Side-chain swaps in a minibinder against an HPt domain-containing protein

Target, an HPt domain-containing protein (possibly a single domain of it): MKPSGNPGGELDLGRLQSLAEELGSPEPALRFLAKYLAMLPQRVERIVHAVDEHDATETTTAVLSLKISSSMVGAMETEHQCRAIESMIRENHFDDAAHALPALRQTADRCLASRSDLIRAAHTSLSRHRGFFRS

Starting binder, 93 residues: KKKFVEIAIKIIIPKLEKIIKKLKDENNPTIPILKRIQEILKKLGKKNNKKKVIKEMRQIKDFASEGGHSKGFKIVFKLLEFFLFEFDDDDDE

Modelled complex:
């Protein structure tokens, strides 16, 4: 029975596999994922505060940081939401950006609620490909 | 931390050199930024003052955020994000 809550769509493990290949082993990629999830609330709140203050420079920097790290671990919905906010700030549409923030928080909360499952799935996936890294 | 710096030096610096070589004929404005990142990474293995190196790399990241989405810029930002994230997480509270 497939869950309806989007558990498999939270991470694109192919992105994390690509990171592990670039780094030469799975362990640094798994460490980066764990740290990404640990820092996620702080990264989201940085964006929220910057939007609330209408600080375009700070919002752009904070959003780019979350967008790039989300892309690296395969958090595709978070990356998409960051890309949208980045575009809105580039056009000075801070009201639109503010209206996008609840969805970003909700996506981050779902990732955090699934933290143990996400790390376990990533570990399992990268362990299956360990022989690939040895060549 | 020392293992992470070694990985960065072994993997990332050669990638930067390859990209700089590809971009040199285009007078690409990201070349000076990439060369500066190379120099910072080389100095990181020699220097004890991590706070100053991290601060300089953050300033470069802020400067590069204005550079758009060119291939060189994406690589600069990915490297800076990966590197800074590893150094800053000891102070994550």
């Amino acid at each position: 029975m497939k869950p309806s809550g989007n558990p498999g769509g939270e991470l694109d493990l192919g992105r994390l596999q690509s990171l592990a290949e670039e780094l030469g082993s799975p362990e640094p990629a798994l460490r980066f994922l764990a740290k990404y999830l640990a820092m996620l609330p702080q990264r989201v709140e940085r964006i929220v505060h910057a939007v609330d203050e209408h600080d375009a420079t700070e919002t752009t920097t904070a959003v780019l940081s979350l967008k790039i790290s989300s892309s690296m671990v395969g958090a595709m919905e978070t990356e998409h939401q960051c890309r949208a906010i980045e575009s809105m700030i580039r056009e000075n549409h801070f009201d639109d950006a503010a209206h996008a923030l609840p969805a970003l928080r909700q996506t981050a909360d779902r990732c955090l609620a699934s933290r143990s499952d996400l790390i376990r799935a990533a570990h399992t996936s990268l362990s299956r490909h360990r022989g690939f890294f040895r060549s | 931390k020392k293992k992470f710096v070694e990985i960065a030096i072994k993997i990332i610096i050669p990638k930067l050199e390859k990209i700089i070589k590809k971009l040199k004929d285009e007078n690409n404005p990201t070349i000076p930024i990439l060369k500066r990142i190379q120099e910072i990474l080389k100095k990181l293995g020699k220097k004890n003052n991590k706070k100053k190196v991290i601060k300089e790399m953050r300033q470069i990241k802020d400067f590069a955020s204005e550079g758009g989405h060119s291939k060189g810029f994406k690589i600069v930002f990915k490297l800076l994000e990966f590197f800074l994230f590893e150094f800053d997480d000891d102070d994550d509270e």

All structures and outcomes described here were computed, and none was measured in an experiment.

1. Ser65→Asp, in the binder's third helix, lowered predicted affinity. The swap put a negative charge in place of a small hydroxyl group. Neither the starting design nor this mutant could be placed reliably on the target, so no contact explained the difference. The starting design remained the current lead.

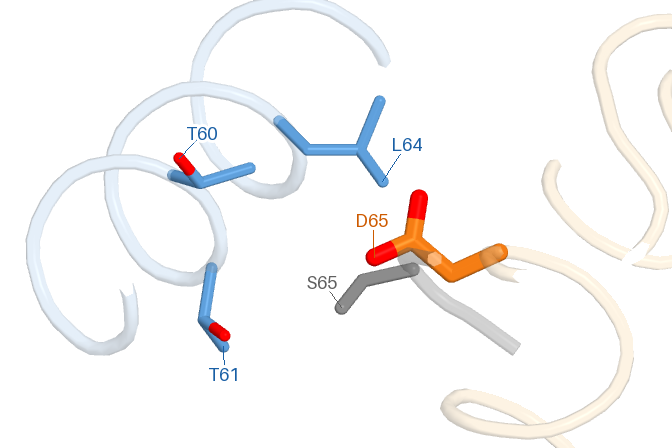
Binder Ser65→Asp near target Thr60, Thr61 and Leu64, with the old side chain gray, the new one orange and target residues blue. Only one of the repeated predictions is pictured each time, with dashes for its possible hydrogen bonds; some don't hold up in repeat predictions, and the text doesn't count them.

2. With Ile7→Leu in the first helix, predicted affinity was again lower. Leucine kept the size and hydrophobic character of isoleucine and only moved the branch point. The binding mode stayed uncertain, and the swap was dropped.

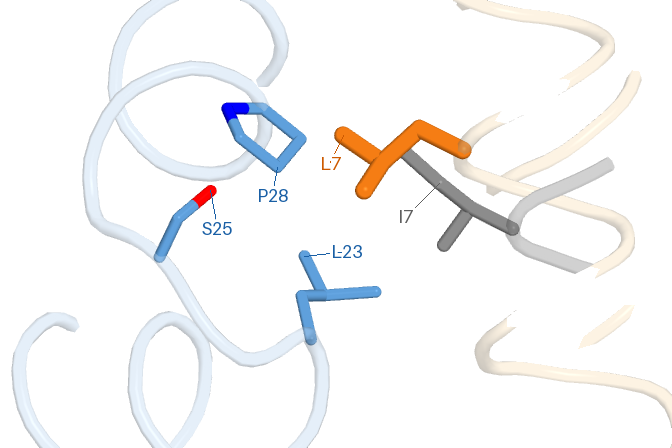
Binder Ile7→Leu with target Leu23, Ser25 and Pro28.

3. Ile11→Lys + Phe77→Ala also gave lower predicted affinity than the start. The pair made a hydrophobic position in the first helix charged and removed an aromatic ring from the fourth. Either could have cost nonpolar packing, but no dependable complex was available to show it.

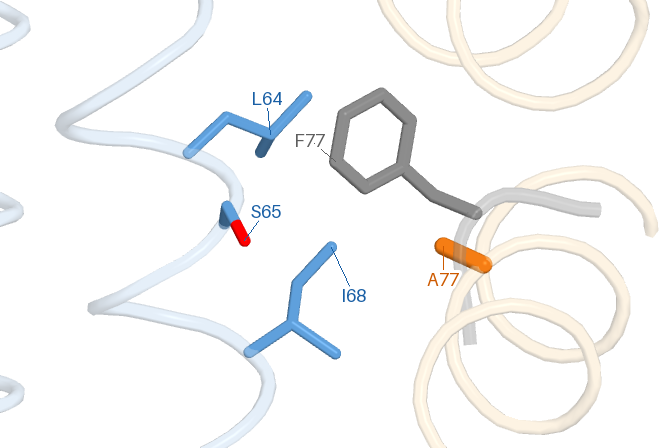
Binder Phe77→Ala with target Leu64, Ser65 and Ile68.

4. For Glu81→Tyr + Asp89→Gln, predicted affinity fell. Both swaps removed a negative charge, one in the fourth helix and one in the acidic tail after it. The mutant's position on the target was unresolved, and neither swap was kept.

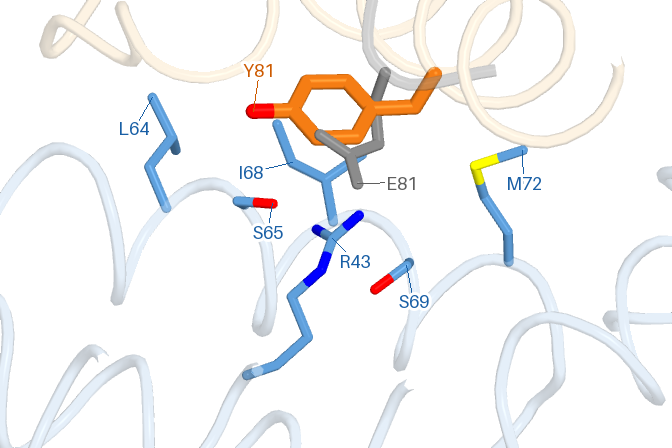
Binder Glu81→Tyr with target Arg43, Ser65, Ile68, Ser69 and Met72.

5. Glu81→Asn, tested alone, lowered predicted affinity as well. A small amide and a large aromatic residue had now both appeared at this position in weaker-scoring mutants. This hinted that the glutamate was useful, although the docking was still too uncertain to say how.

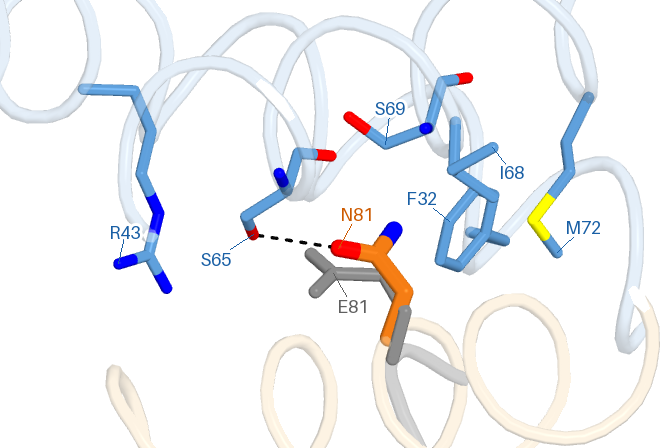
Binder Glu81→Asn with target Phe32, Arg43, Ser65 and Ser69.

6. Ile11→Leu + Phe77→Gln left predicted affinity lower than that of the starting design. Position 11 stayed hydrophobic this time, while position 77 again lost its ring. With no settled binding mode and two simultaneous swaps, the cause remained open.

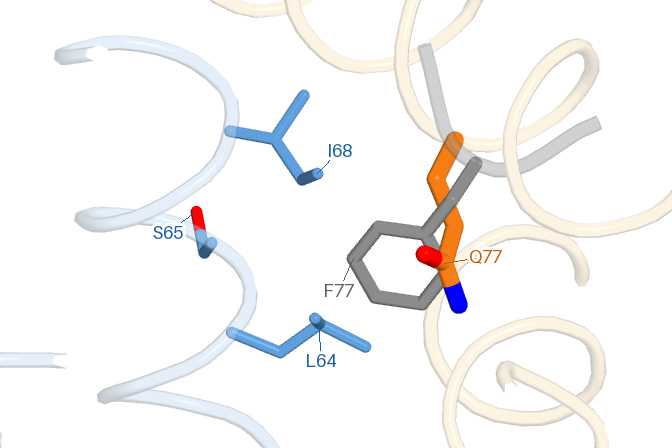
Binder Phe77→Gln with target Leu64, Ser65 and Ile68.

7. Phe85→Leu + Asp89→Asn raised predicted affinity and produced the first reliably placed complex. Leu85, in the fourth helix, rested against target Phe32, Lys35, Tyr36, Met39 and Arg43, while Asn89 in the tail only grazed target Met39 and Gln42. Leucine may have fitted among these aromatic rings and long side chains more easily than the bulkier, rigid phenylalanine. Its broader contact made it the likelier contributor, but the swaps were not tested separately. This mutant became the current lead.

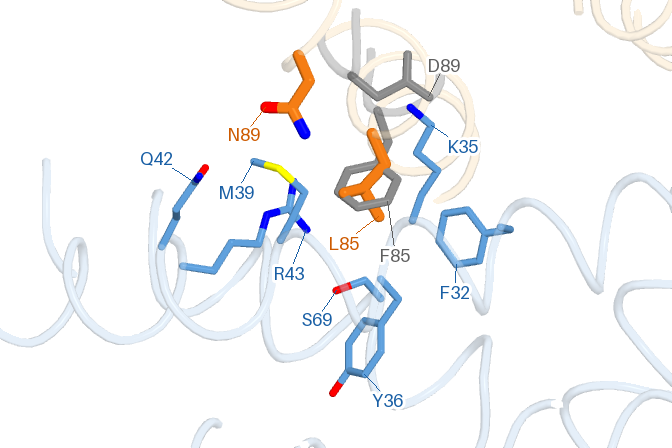
Binder Phe85→Leu + Asp89→Asn with target Phe32, Lys35, Tyr36, Met39, Gln42 and Arg43.

8. Predicted affinity was lower for Ile12→Pro + His69→Leu + Lys78→Tyr, and the binding mode became uncertain again. In the current lead, Ile12 lay against target Leu23, the loop residue His69 hydrogen-bonded to target Arg90, and Lys78 formed a salt bridge with target Glu22 while touching Met72. Proline tends to disrupt a helix, a leucine side chain cannot hydrogen-bond, and tyrosine lacks the positive charge. Any of these could have contributed, and all were discarded.

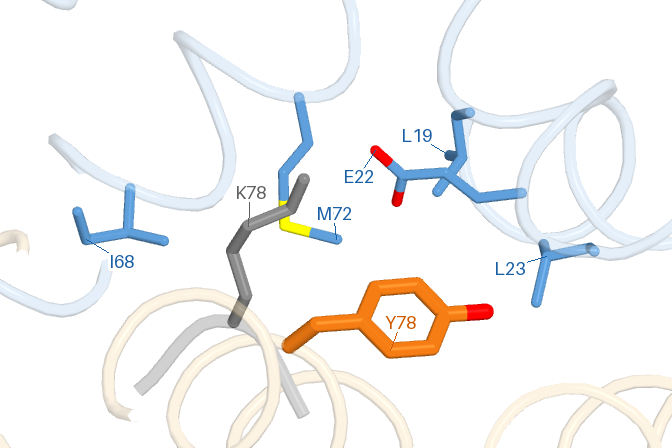
Binder Lys78→Tyr, laid onto the earlier design's pose, with target Leu19, Glu22, Leu23, Ile68 and Met72.

9. Glu86→Met, near the end of the fourth helix, gave higher predicted affinity. The glutamate had packed against target Arg31 and formed a salt bridge with it. Methionine gave up that bridge but reached target Pro28 and Phe32 as well as Arg31, suggesting that nonpolar coverage was worth more here than the charge pair. Elsewhere, binder Glu81 gained contact with target Ser69, binder Phe82 with target Met72, and binder Asp88 formed a backbone hydrogen bond to target Lys35. Binder Ile12 lost contact with target Leu23. Met86 was carried forward.

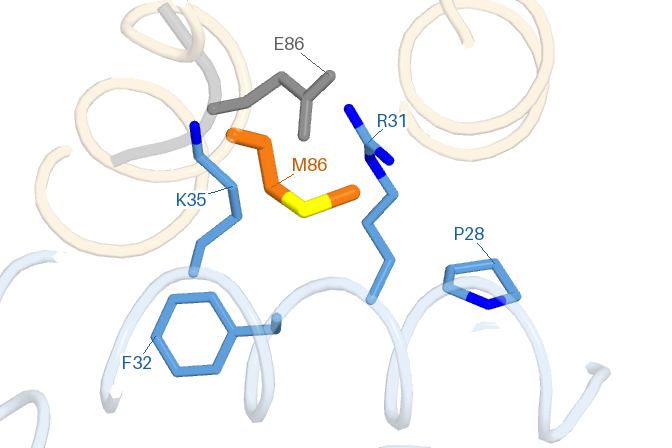
Binder Glu86→Met with target Pro28, Arg31, Phe32 and Lys35.

10. Phe77→Ala + Glu93→Asp reduced predicted affinity. Phe77 had covered target Leu64, whereas alanine only brushed Ile68, and the terminal residue lost its marginal contact with target Gln42. The hydrogen bonds from binder Glu81 to target Ser65 and from binder Asp88 to target Lys35 also disappeared. Binder Lys15 gained contact with target Glu22, and binder Lys61 moved away from the like charge of target Arg43, but these changes did not compensate. Loss of the ring was the more plausible cause, though it was not isolated. The current lead was unchanged.

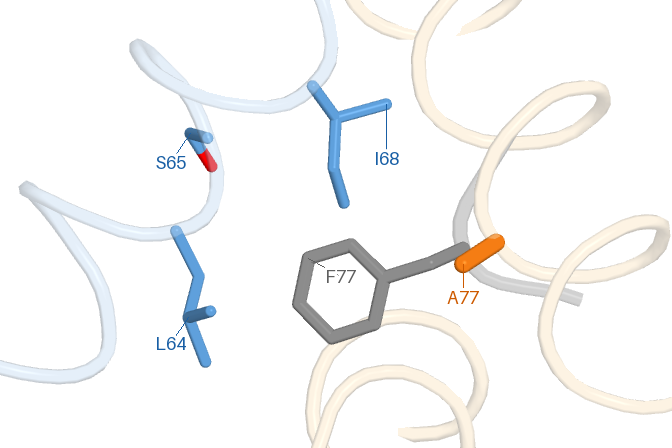
Binder Phe77→Ala with target Leu64, Ser65 and Ile68.

11. With Lys78→Glu + Phe82→Leu, predicted affinity was far lower, and the mutant could no longer be docked with confidence. Lys78 had paired with target Glu22, so a glutamate there would have set like charges side by side. Phe82, one helical turn away, had filled a hydrophobic patch of target Leu23, Phe32 and Met72, which leucine would probably cover less fully. The two effects could not be separated, and both swaps were rejected.

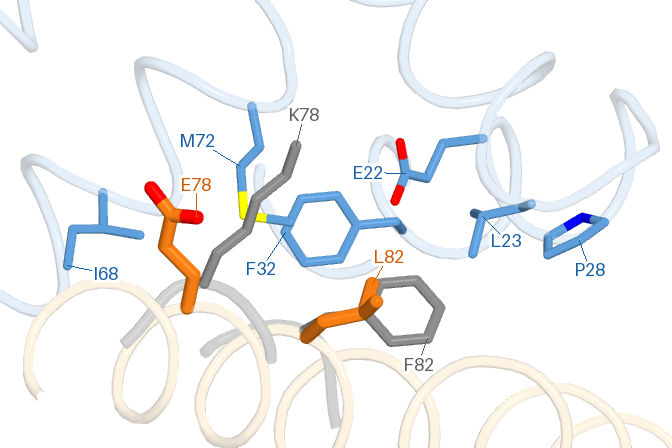
Binder Lys78→Glu + Phe82→Leu with target Glu22, Leu23, Phe32, Ile68 and Met72.

12. Asp62→Val + Leu79→Thr increased predicted affinity. In the third helix, Asp62 had skimmed target Thr61, and valine lightly touched both Thr57 and Thr61. Position 79 made no lasting target contact with either side chain. Binder His69 formed a hydrogen bond to target Arg90, but binder Lys61 approached the similarly charged target Arg46, and binder Asp88 lost its backbone hydrogen bond. These mixed changes did not clearly account for the gain. The mutant took over as the current lead.

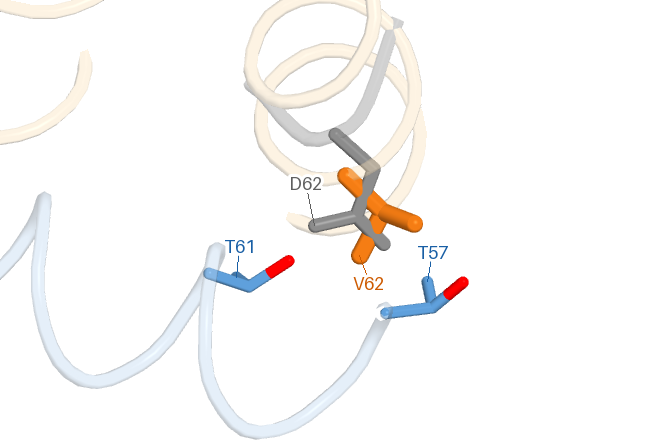
Binder Asp62→Val with target Thr57 and Thr61.

13. Arg36→Lys + Glu66→Gln + Lys78→Arg brought a further rise in predicted affinity. Binder position 36, in the second helix, stayed clear of the target, and Gln66 added a faint contact with target Thr60 to the one with Thr57. Arg78 did what the lysine had done, pairing with target Glu22 and lying against Ile68 and Met72. Its broader charged group may have suited that arrangement, but the nearly unchanged contacts singled out no swap. All three were retained.

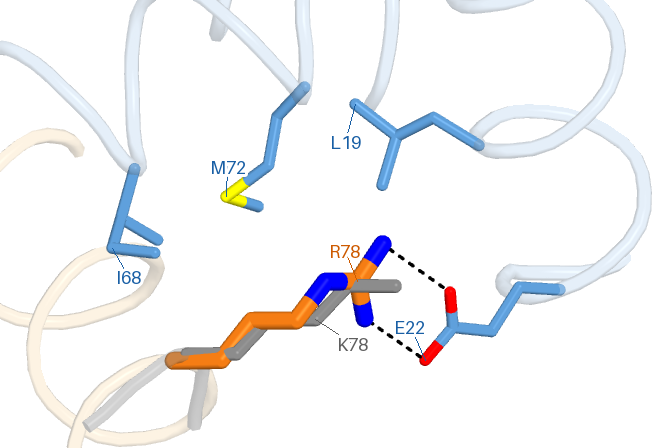
Binder Lys78→Arg with target Leu19, Glu22, Ile68 and Met72.

14. Lys15→Leu + Asn89→Ser came out with lower predicted affinity. Lys15, in the first helix, had lain against target Glu22, which leucine hardly reached. Asn89 had by now settled against target Lys35 and Met39, and serine kept only a slight contact with Lys35. Both replacements were shorter, and leucine also removed a positive charge beside an acidic residue, so either might explain the decline. Lys15 and Asn89 were kept.

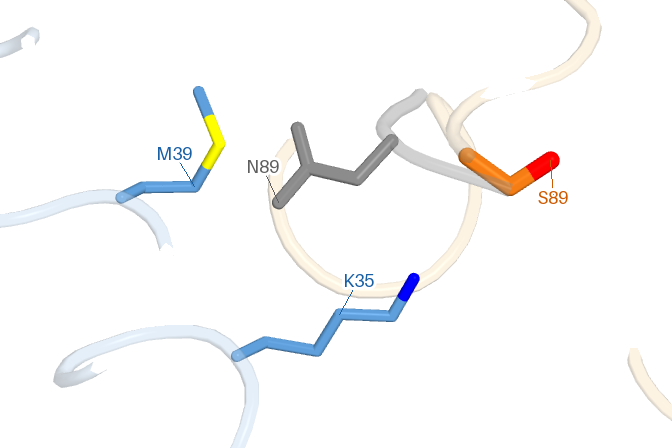
Binder Asn89→Ser with target Lys35 and Met39.

15. Predicted affinity was higher after Val53→Ile + Asp88→Glu. Position 53, in the third helix, stayed off the interface. In the tail, Asp88 had no persistent contact in the current lead, whereas Glu88 made a backbone hydrogen bond to target Lys35 and packed against Met39. The extra methylene probably helped it reach the target while keeping its charge, although an effect of Ile53 on the binder's own fold could not be excluded. This mutant became the current lead.

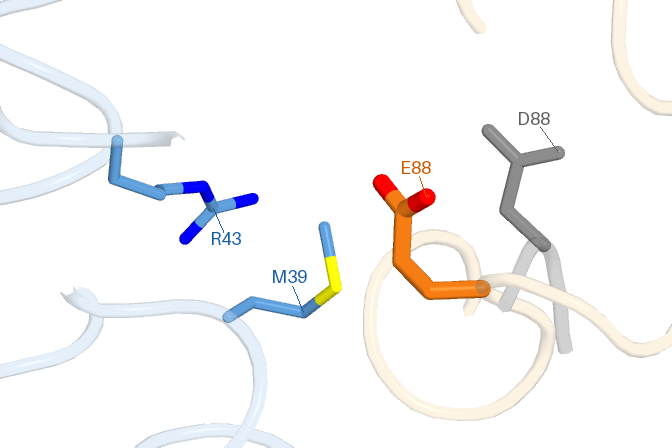
Binder Asp88→Glu with target Met39 and Arg43.

16. Phe82→Tyr lowered predicted affinity. The ring still sat against target Leu23, Phe32 and Met72, and the new hydroxyl hydrogen-bonded to the backbone of target Pro28. However, binder Ile12 lost the contact it had regained with target Leu23. The cost of burying a polar group in this hydrophobic patch, or of shifting neighbors to fit it, may have outweighed the added bond. Phe82 stayed.

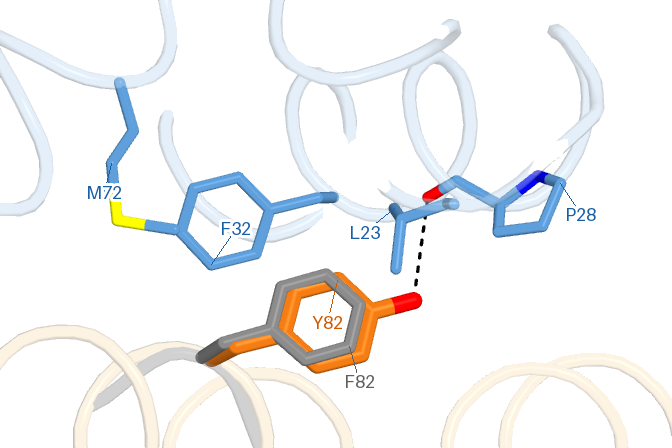
Binder Phe82→Tyr with target Leu23, Pro28, Phe32 and Met72.

17. Phe4→Tyr + Ile12→Val left predicted affinity essentially unchanged. Tyr4 lay against target Glu27, Pro28 and Arg31 just as phenylalanine had, while the shorter Val12 kept only a light contact with target Leu23. The more polar surroundings of position 4 may have tolerated a hydroxyl better than those of position 82, though small opposing effects of the two swaps were also possible. The current lead was not replaced.

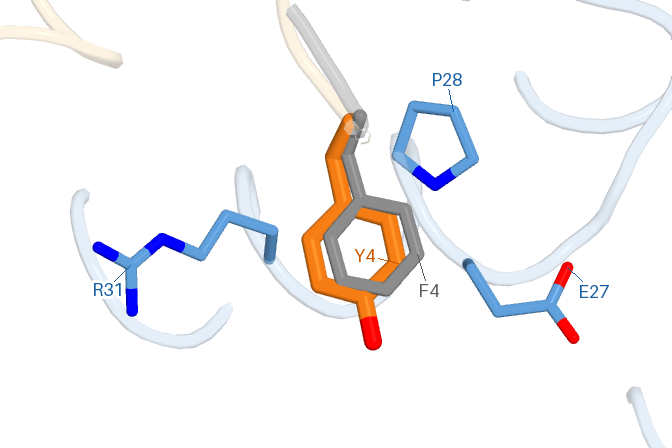
Binder Phe4→Tyr with target Glu27, Pro28 and Arg31.

18. For Ser65→Asn + Phe82→Tyr, predicted affinity was lower. Binder Ser65 had hydrogen-bonded to target Thr61, whereas asparagine leaned on target Leu64 instead. Tyr82 again kept the ring contacts and bonded to the Pro28 backbone. Binder Glu81 gained contact with target Ile68 and Met72, binder Glu88 formed a salt bridge with target Arg43, and binder Lys61 left target Arg46. Against this, binder Phe77 lost target Ser65 and binder Arg78 lost target Ile68. Because Tyr82 alone had already been unfavorable, the effect of Asn65 remained unclear. Neither swap was adopted.

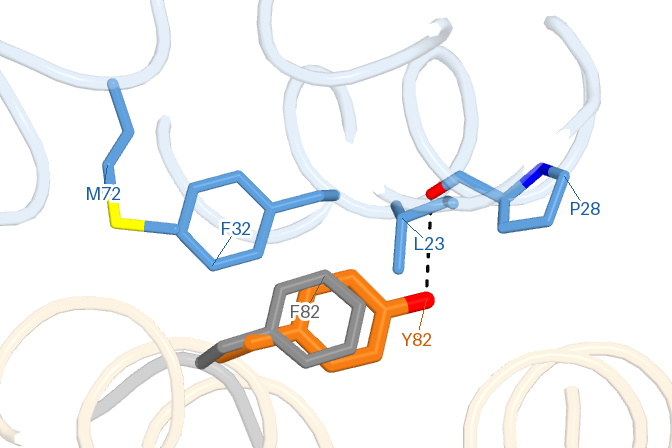
Binder Phe82→Tyr with target Leu23, Pro28, Phe32 and Met72.

Mutant 15 was the best design overall, with a confidently modelled interface and far higher predicted affinity than the start. It carried Arg36→Lys + Val53→Ile + Asp62→Val + Glu66→Gln + Lys78→Arg + Leu79→Thr + Phe85→Leu + Glu86→Met + Asp88→Glu + Asp89→Asn.

Final sequence: KKKFVEIAIKIIIPKLEKIIKKLKDENNPTIPILKKIQEILKKLGKKNNKKKIIKEMRQIKVFASQGGHSKGFKIVFRTLEFFLLMFENDDDE

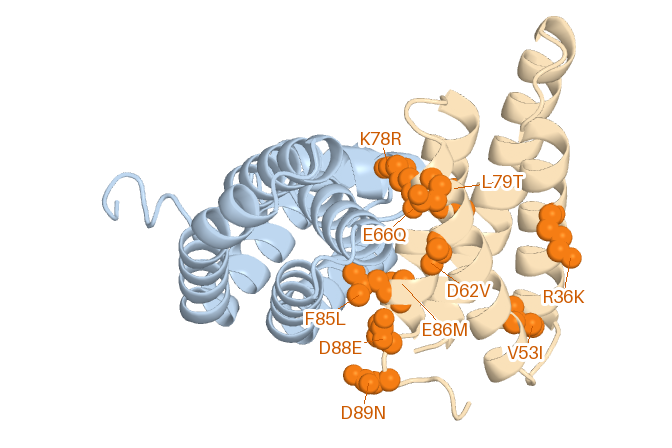
The whole final complex, with the target pale blue, the binder pale orange and side chains that differ from the start as orange spheres.

Against this target, the predictions favored a hydrophobic face on the binder's fourth helix. This meant a large nonpolar residue at 77 over target Leu64 and Ile68, phenylalanine at 82 against Leu23, Phe32 and Met72, leucine at 85 among Phe32, Lys35, Tyr36 and Met39, and methionine at 86 against Arg31 and Phe32. The first helix extended this surface with an aromatic ring at 4 beside target Pro28 and isoleucines at 11 and 12 on target Leu23.

Around that face, the favored designs placed long, positive side chains at 78 and 15 next to target Glu22, and glutamate at 81 to pair with target Arg43 and hydrogen-bond to target Ser65. Binder Ser65 supplied a small hydroxyl for target Thr61, and binder Glu88, Asn89 and Asp90 held the tail near target Lys35 and Met39. Binder Lys61 hydrogen-bonded to target Ser65 but remained close to the like charges of target Arg43 and Arg46, and no alternative was tested there.

Single swaps argued against a hydroxyl on the ring at 82 and against keeping glutamate at 86 for its salt bridge. Less directly, since the evidence came from combined swaps or uncertain complexes, the predictions disfavored removing the ring at 77 or 82, removing or reversing the charge at 78, neutralizing 81, putting proline at 12, and shortening the side chains at 15 and 89.